# A nanobody against a Deinococcus KH domain-containing protein

The surface that this nanobody covered on its target, a KH domain-containing protein from Deinococcus, was almost entirely helical. It combined nonpolar side chains, including a phenylalanine, a methionine and several leucines, with polar and charged ones. All structures and binding effects described here were computed, and none was measured.

Target sequence: MNRDQGQHYGPDQQIDVEELVEFLARQMVDEPEQVRVHRQGQTLLIRVGEGEEGRLIGRQGRVIQAIRTLARSATPPRSRLTVDLDGPRSAHKEKRRP

Starting nanobody: QLQLVESGGGLVQPGGSLRLSCAASGFTSGNNLMAWVRQPHGKGLEYIATINLDTGSKYYSDSVKGRFTISRDNAKNTLYLQMNSLKPEDTAMYYCARLDIEGGDAQLYKGQGTQVTVSS

The predicted pose of the binder on its target:
């Protein structure tokens, strides 16, 4: 009945998403043991081995975007959870051209 | 002409089993992942399982672990989901999905789905 489901399924779906995102990221890199995923606010941050950030991002961001799309299937429809790379001050990378 | 076609859905009683198939055509080799997701009527998509077609590495959601098995036959370009000990809450439209990664590019495909209904 209602009591059996309410204890673990609301916020616990976010735990399943973290594990899924970790699994997906591990498939994209040569050193899967270096992959870590943690949540900071509404963002899942993926850390990969040194020098492997580009594999996770992909051309025009298409690998990380595919990870985001699959992660969406593991979140409630109204979730604002996002997925991003955890890196030292890497927020500047999207402006690398001019 | 890239296609994913699911089949094997149907009506089954609780405790029963079904085997879903997903025939993939037009896809080339590369680092490819395939997955099953499901959508209960009126709800969002729910992740089920993923397999790396190259390595055979697998990951299952906790809701199906121990009851469902993902597998593939690379010679037939077919993905399977063996579903055992089915429960009414497994009722959903089941989709296969494929993530192709080649040359740092990625594309995600999803089929049209097959309905699974678990009811007395």

Residues are numbered sequentially along each chain, not by an antibody scheme, and belong to the nanobody unless assigned to the target.

1. The replacements S57A and K58I were predicted to improve binding over the starting design. Ala57 rested against target Phe23 as serine had, while position 58 only grazed that ring as either lysine or isoleucine. Removing a hydroxyl beside an aromatic ring may have helped, but the contacts did not show which replacement mattered. Both were carried forward in the running best.

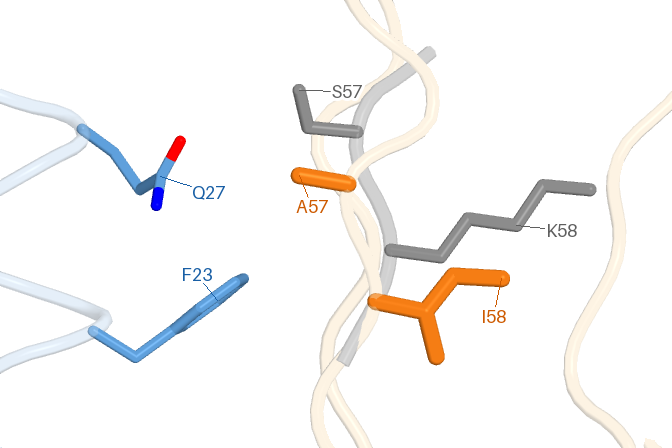
S57A and K58I are shown beside target Phe23 and Gln27, with old side chains gray, new ones orange and target residues blue. Here and below, any dashes link polar atoms that lie close in one sampled model; the discussion ignores those that don't recur across predictions.

2. Predicted affinity fell sharply with L33Y and L108I. Leu33 had lain against target Gln27 and Leu108 against target Thr69, but the candidate could not be placed reliably on the target. A bulky ring or a branch nearer the backbone might have fitted these sites poorly. Both leucines stayed.

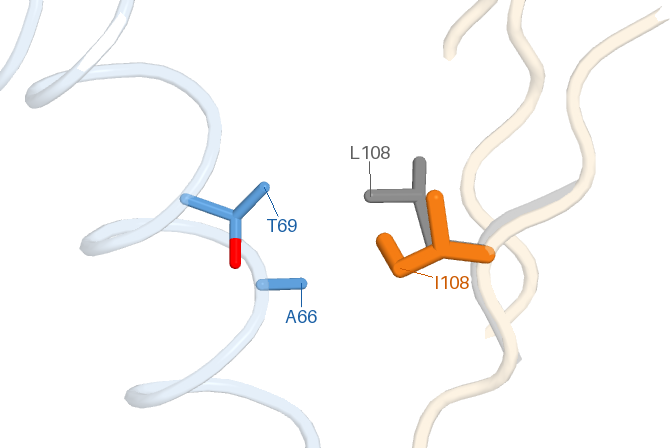
L108I is overlaid on the earlier pose, near target Ala66 and Thr69.

3. Together, Y59R and L99N were predicted to weaken binding greatly. Tyr59 had covered target Glu19, Leu20 and Phe23 while hydrogen bonding to target Glu19 and the backbone of target Asp16. Leu99 had touched target Ala66. No dependable pose emerged, perhaps because both replacements put strongly polar groups against nonpolar surface, and neither was kept.

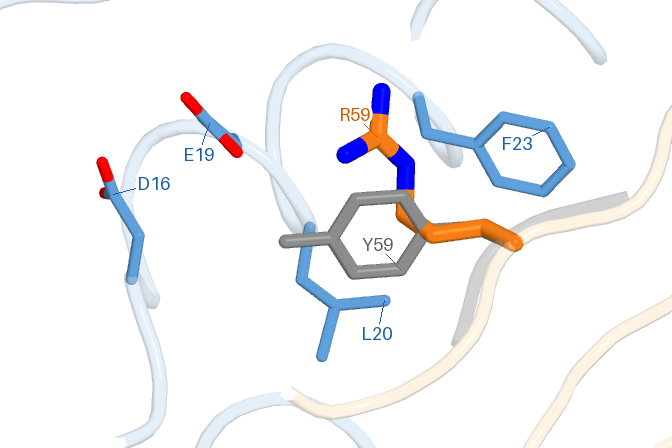
Y59R is overlaid on the earlier pose, among target Asp16, Glu19, Leu20 and Phe23.

4. The candidate with I58Y and D105Y showed a large fall in predicted affinity and was discarded. Asp105 had leaned on target Arg59 and formed a salt bridge with target Arg62, a charge pairing that tyrosine cannot supply. Ile58 had been marginal to the interface, but without a trustworthy model of the complex its replacement could not be excluded as a cause.

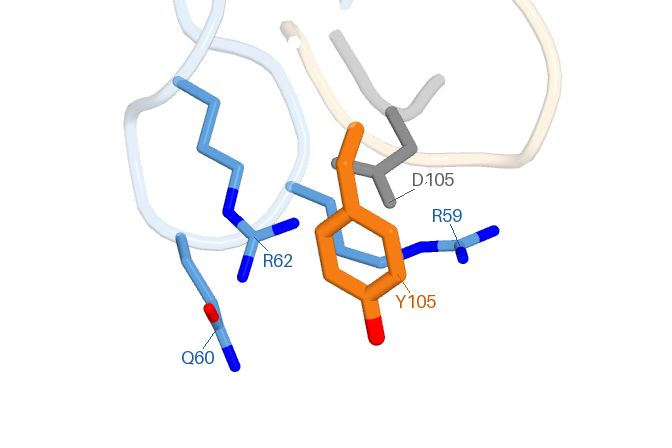
D105Y is overlaid on the earlier pose, beside target Arg59, Gln60 and Arg62.

5. N52S alone was predicted to impair binding severely. Asn52 had made a hydrogen bond to target Gln27, and the shorter serine may have been unable to reach that partner, although the candidate's placement was too uncertain to confirm this. Asparagine was retained.

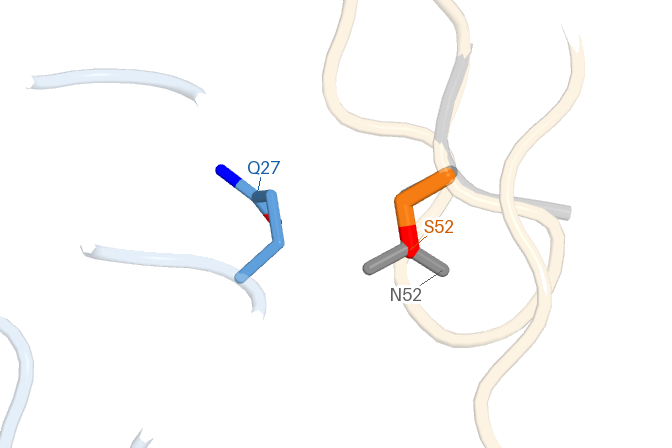
N52S is overlaid on the earlier pose, next to target Gln27.

6. With T55I and D105E, predicted affinity fell steeply. Thr55 had only brushed target Gln27, whereas Asp105 had engaged target Arg59 and Arg62. Glutamate preserved the charge, yet no convincing complex resulted. Its extra length, the larger nonpolar group at position 55, or both could have been responsible, and the running best stood.

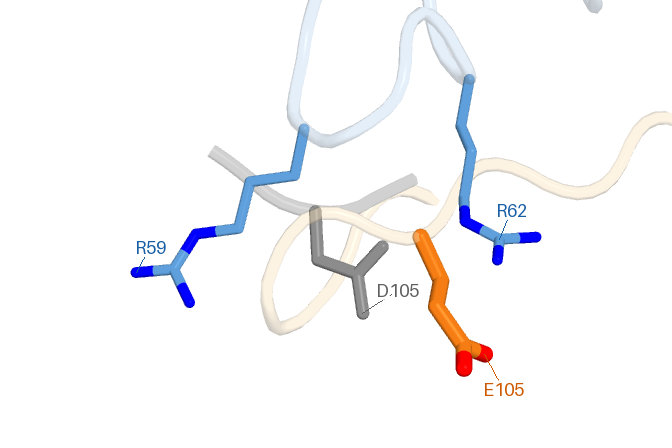
D105E is shown with target Arg59 and Arg62.

7. Y59V combined with L99F was predicted to weaken binding markedly. Valine lacks the ring and hydroxyl with which Tyr59 had spanned the target helix from Asp16 to Phe23, and phenylalanine may have been too large for the place of Leu99 beside target Ala66. These remained inferences, since the pose was unresolved. The pair was dropped.

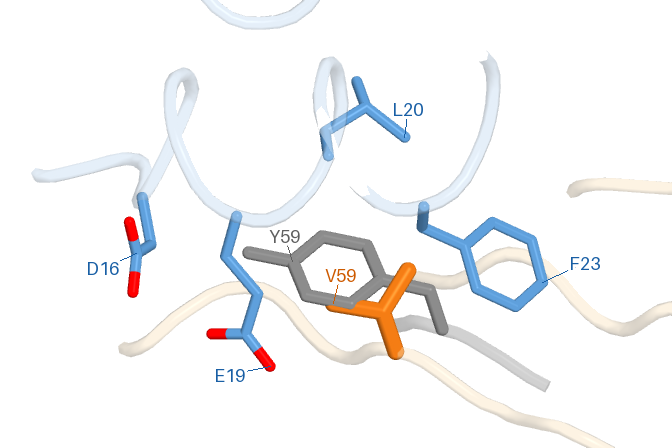
Y59V is shown with target Asp16, Glu19, Leu20 and Phe23.

8. Predicted affinity rose with D54N and I101V. Position 54 had no persistent contact with the target before or after, and Val101 kept the contact that isoleucine had made with target Met28. Elsewhere, Asp105 ceased to lean on target Arg59. The contacts did not explain the gain, but both replacements joined the running best.

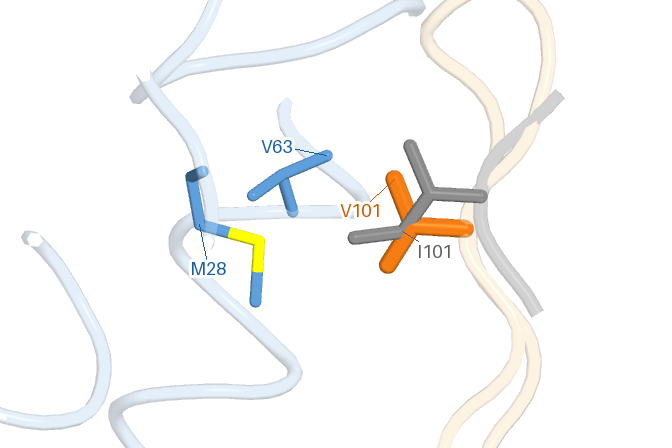
I101V is shown with target Met28 and Val63.

9. A57Y was predicted to impair binding greatly. The methyl group of Ala57 had sat directly against target Phe23, and the tyrosine candidate found no reliable binding position. Since serine and alanine had both been accommodated, the likeliest reading was a lack of room for a large ring. Alanine remained.

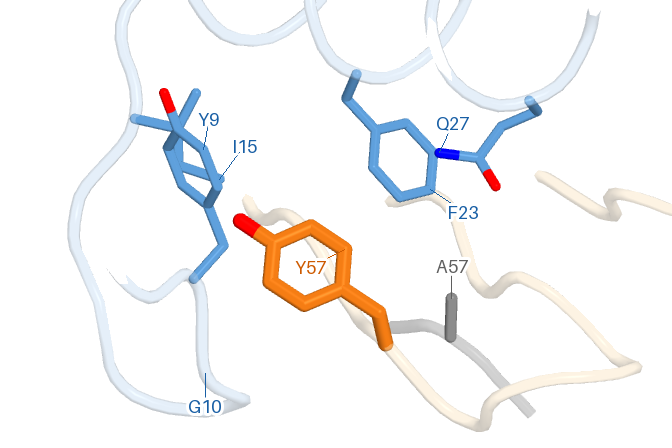
A57Y is shown with target Tyr9, Gly10, Ile15, Phe23 and Gln27.

10. At the same position, A57P brought a large fall in predicted affinity and was set aside. Proline still met target Phe23, so the contacts offered no explanation. Its ring restricts the backbone and removes an amide hydrogen, which suggested that this site depended on backbone geometry as well as small size.

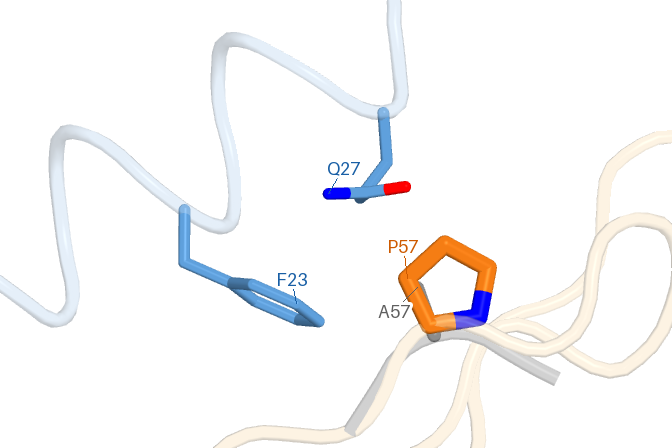
A57P is shown with target Phe23 and Gln27.

11. The pairing of L33Y with N52M was predicted to weaken binding substantially. The nanobody adopted a different pose, in which Tyr33 met target Leu24, whereas Leu33 had met target Gln27. Met52 lay against target Phe23 and Met28, and the hydrogen bond from Asn52 to target Gln27 was gone. The new nonpolar contacts apparently did not compensate for the original arrangement, and neither replacement was adopted.

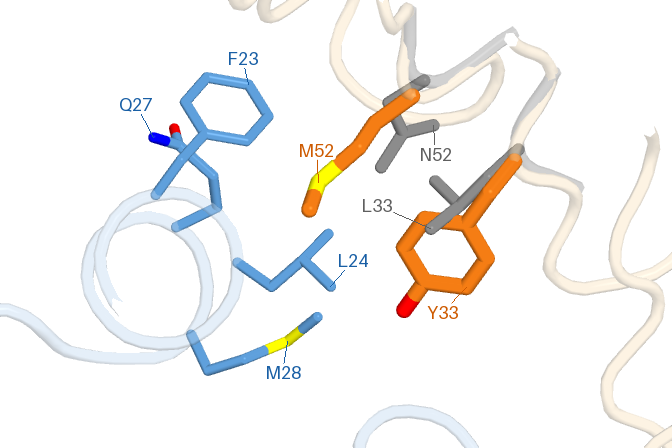
L33Y and N52M are shown with target Phe23, Leu24, Gln27 and Met28, the old nanobody overlaid on the new pose.

12. Q107P was predicted to strengthen binding. Gln107 had made no lasting contact, but proline settled against target Gln65 and Ala66. Asn31 and Leu33 also gained contact with target Met28, and Thr50 with target Leu24. In exchange, Leu45 left target Ser73, Val101 left target Met28, and Gly104 lost its backbone hydrogen bond with target Arg59. Proline may have both supplied a compact packing surface and shaped its loop to suit the helices. It entered the running best.

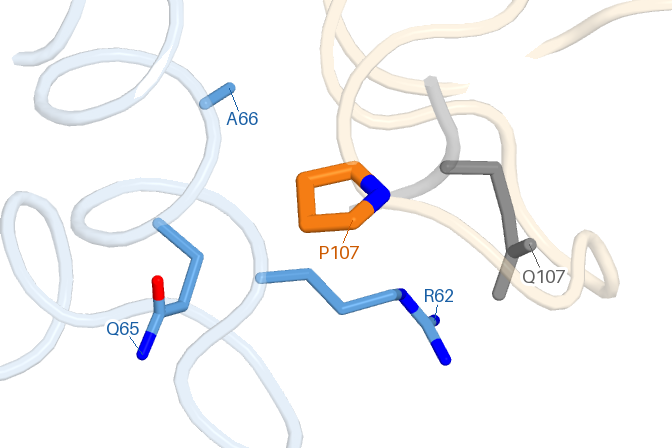
Q107P is shown with target Arg62, Gln65 and Ala66, the old nanobody overlaid on the new pose.

13. After L33E, predicted affinity fell far below that of the running best. Leu33 had nestled against target Gln27 and Met28, neither of which offers a positive charge to balance a glutamate. The cost of burying a carboxylate was a plausible cause, though the candidate yielded no credible pose to inspect. Leucine was kept.

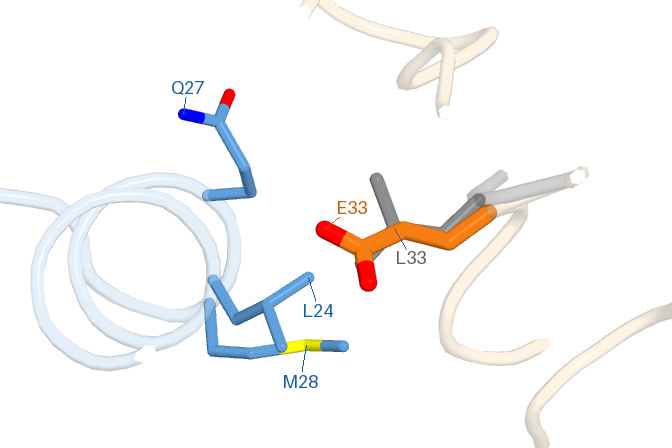
L33E is overlaid on the earlier pose, near target Leu24, Gln27 and Met28.

14. Y59R, this time alone, was predicted to impair binding severely. The arginine formed a salt bridge with target Glu19 and still touched target Phe23, but it lacked the tyrosine's contact with target Leu20 and its hydrogen bond to the backbone of target Asp16. Leu33 also parted from target Met28, and Tyr47 lost its packing and backbone hydrogen bond with target Ser73. A complementary charge seemed a poor substitute for the fit of tyrosine, which stayed.

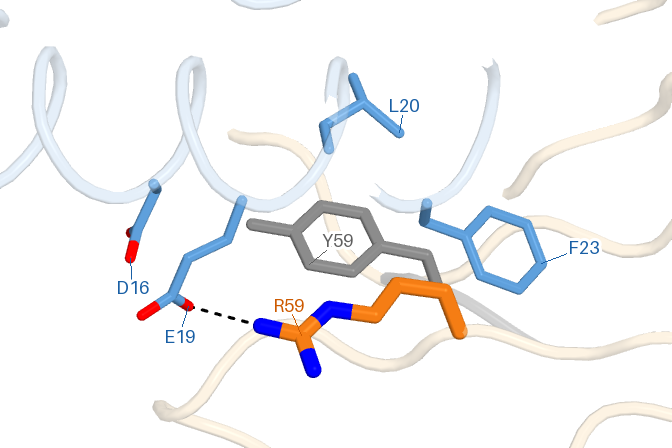
Y59R is shown with target Asp16, Glu19, Leu20 and Phe23.

15. T50L and A57S together were predicted to weaken binding. Both positions still touched target Phe23, but Leu50 reached target Leu20 in place of Leu24, and the pose shifted. Tyr47 gained target Leu70, Val101 regained target Met28, and Gly104 recovered its bond to target Arg59. Meanwhile, Asn31 and Leu33 lost target Met28, and Tyr47 lost its backbone bond to target Ser73. The larger leucine may have displaced the nanobody, though its effect was not separated from the serine's. Neither was kept.

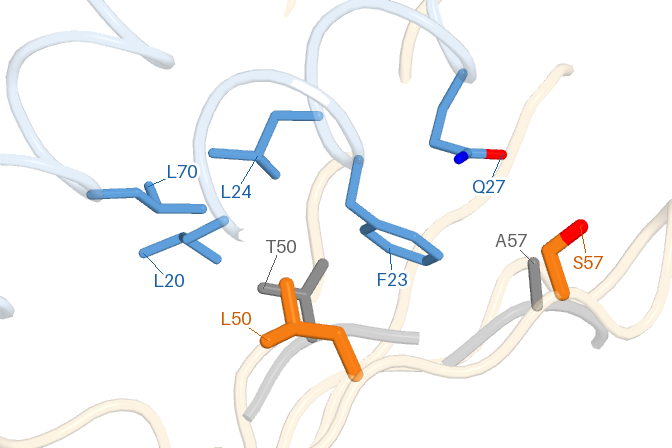
T50L and A57S are shown with target Leu20, Phe23, Leu24, Gln27 and Leu70.

16. Predicted affinity fell sharply with L99I and D100N, and the candidate was rejected. Ile99 preserved leucine's contacts with target Ala66 and Leu70, whereas Asn100 lost those of aspartate with target Arg62 and Val63. Asp105 formed a salt bridge with target Arg62 and Val101 met target Met28, but Asn31 and Leu33 withdrew from that methionine, and Thr50 from target Leu24. Removing a negative charge near the arginine may have rearranged the loop, as might the altered branching at position 99.

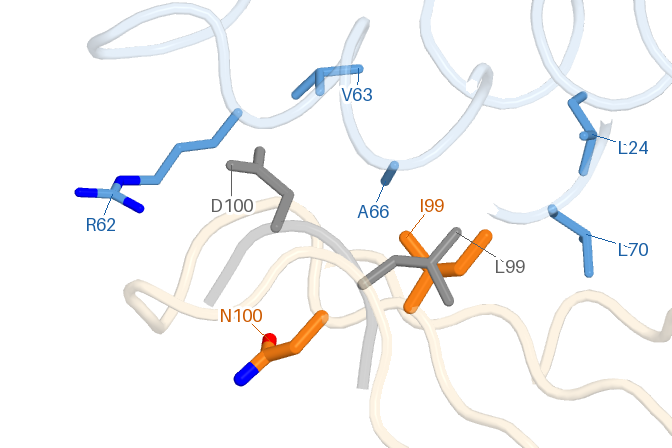
L99I and D100N are shown with target Leu24, Arg62, Val63, Ala66 and Leu70.

The best design overall was candidate 12, which carried D54N, S57A, K58I, I101V and Q107P. Its predicted affinity was far above that of the starting nanobody, and its interface was modelled with confidence.

Final nanobody: QLQLVESGGGLVQPGGSLRLSCAASGFTSGNNLMAWVRQPHGKGLEYIATINLNTGAIYYSDSVKGRFTISRDNAKNTLYLQMNSLKPEDTAMYYCARLDVEGGDAPLYKGQGTQVTVSS

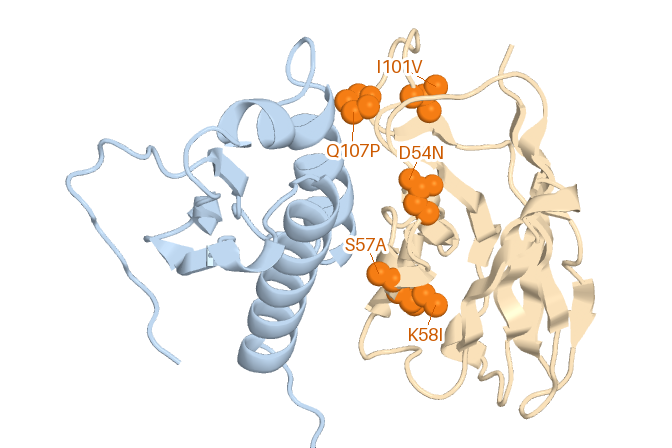
The final complex is shown with the target pale blue, the nanobody pale orange and side chains that differ from the start as orange spheres.

Along the target surface from Asp16 to Met28, the predictions favored tyrosine at nanobody position 59 for combined packing and hydrogen bonding, and a small alanine at 57 against target Phe23. They also favored Asn52 as a hydrogen-bond partner for target Gln27, and nonpolar Leu33 beside target Gln27 and Met28. Single replacements supported each of these preferences. Thr50 lay against target Phe23 and Leu24 but was changed only in a pair, while Tyr47, which linked target Leu20 to Ser73 and Ala74, was never varied.

Along the target surface from Arg62 to Leu70, the predictions favored proline at nanobody position 107. Leu99 and Leu108 supplied further nonpolar packing, and Asp100 sat beside target Arg62, although the evidence for these residues came only from paired replacements. The changes to avoid, on these predictions, were a large ring or proline at 57, a shorter side chain at 52, a negative charge at 33, and the exchange of Tyr59 for arginine, even with the salt bridge it offered.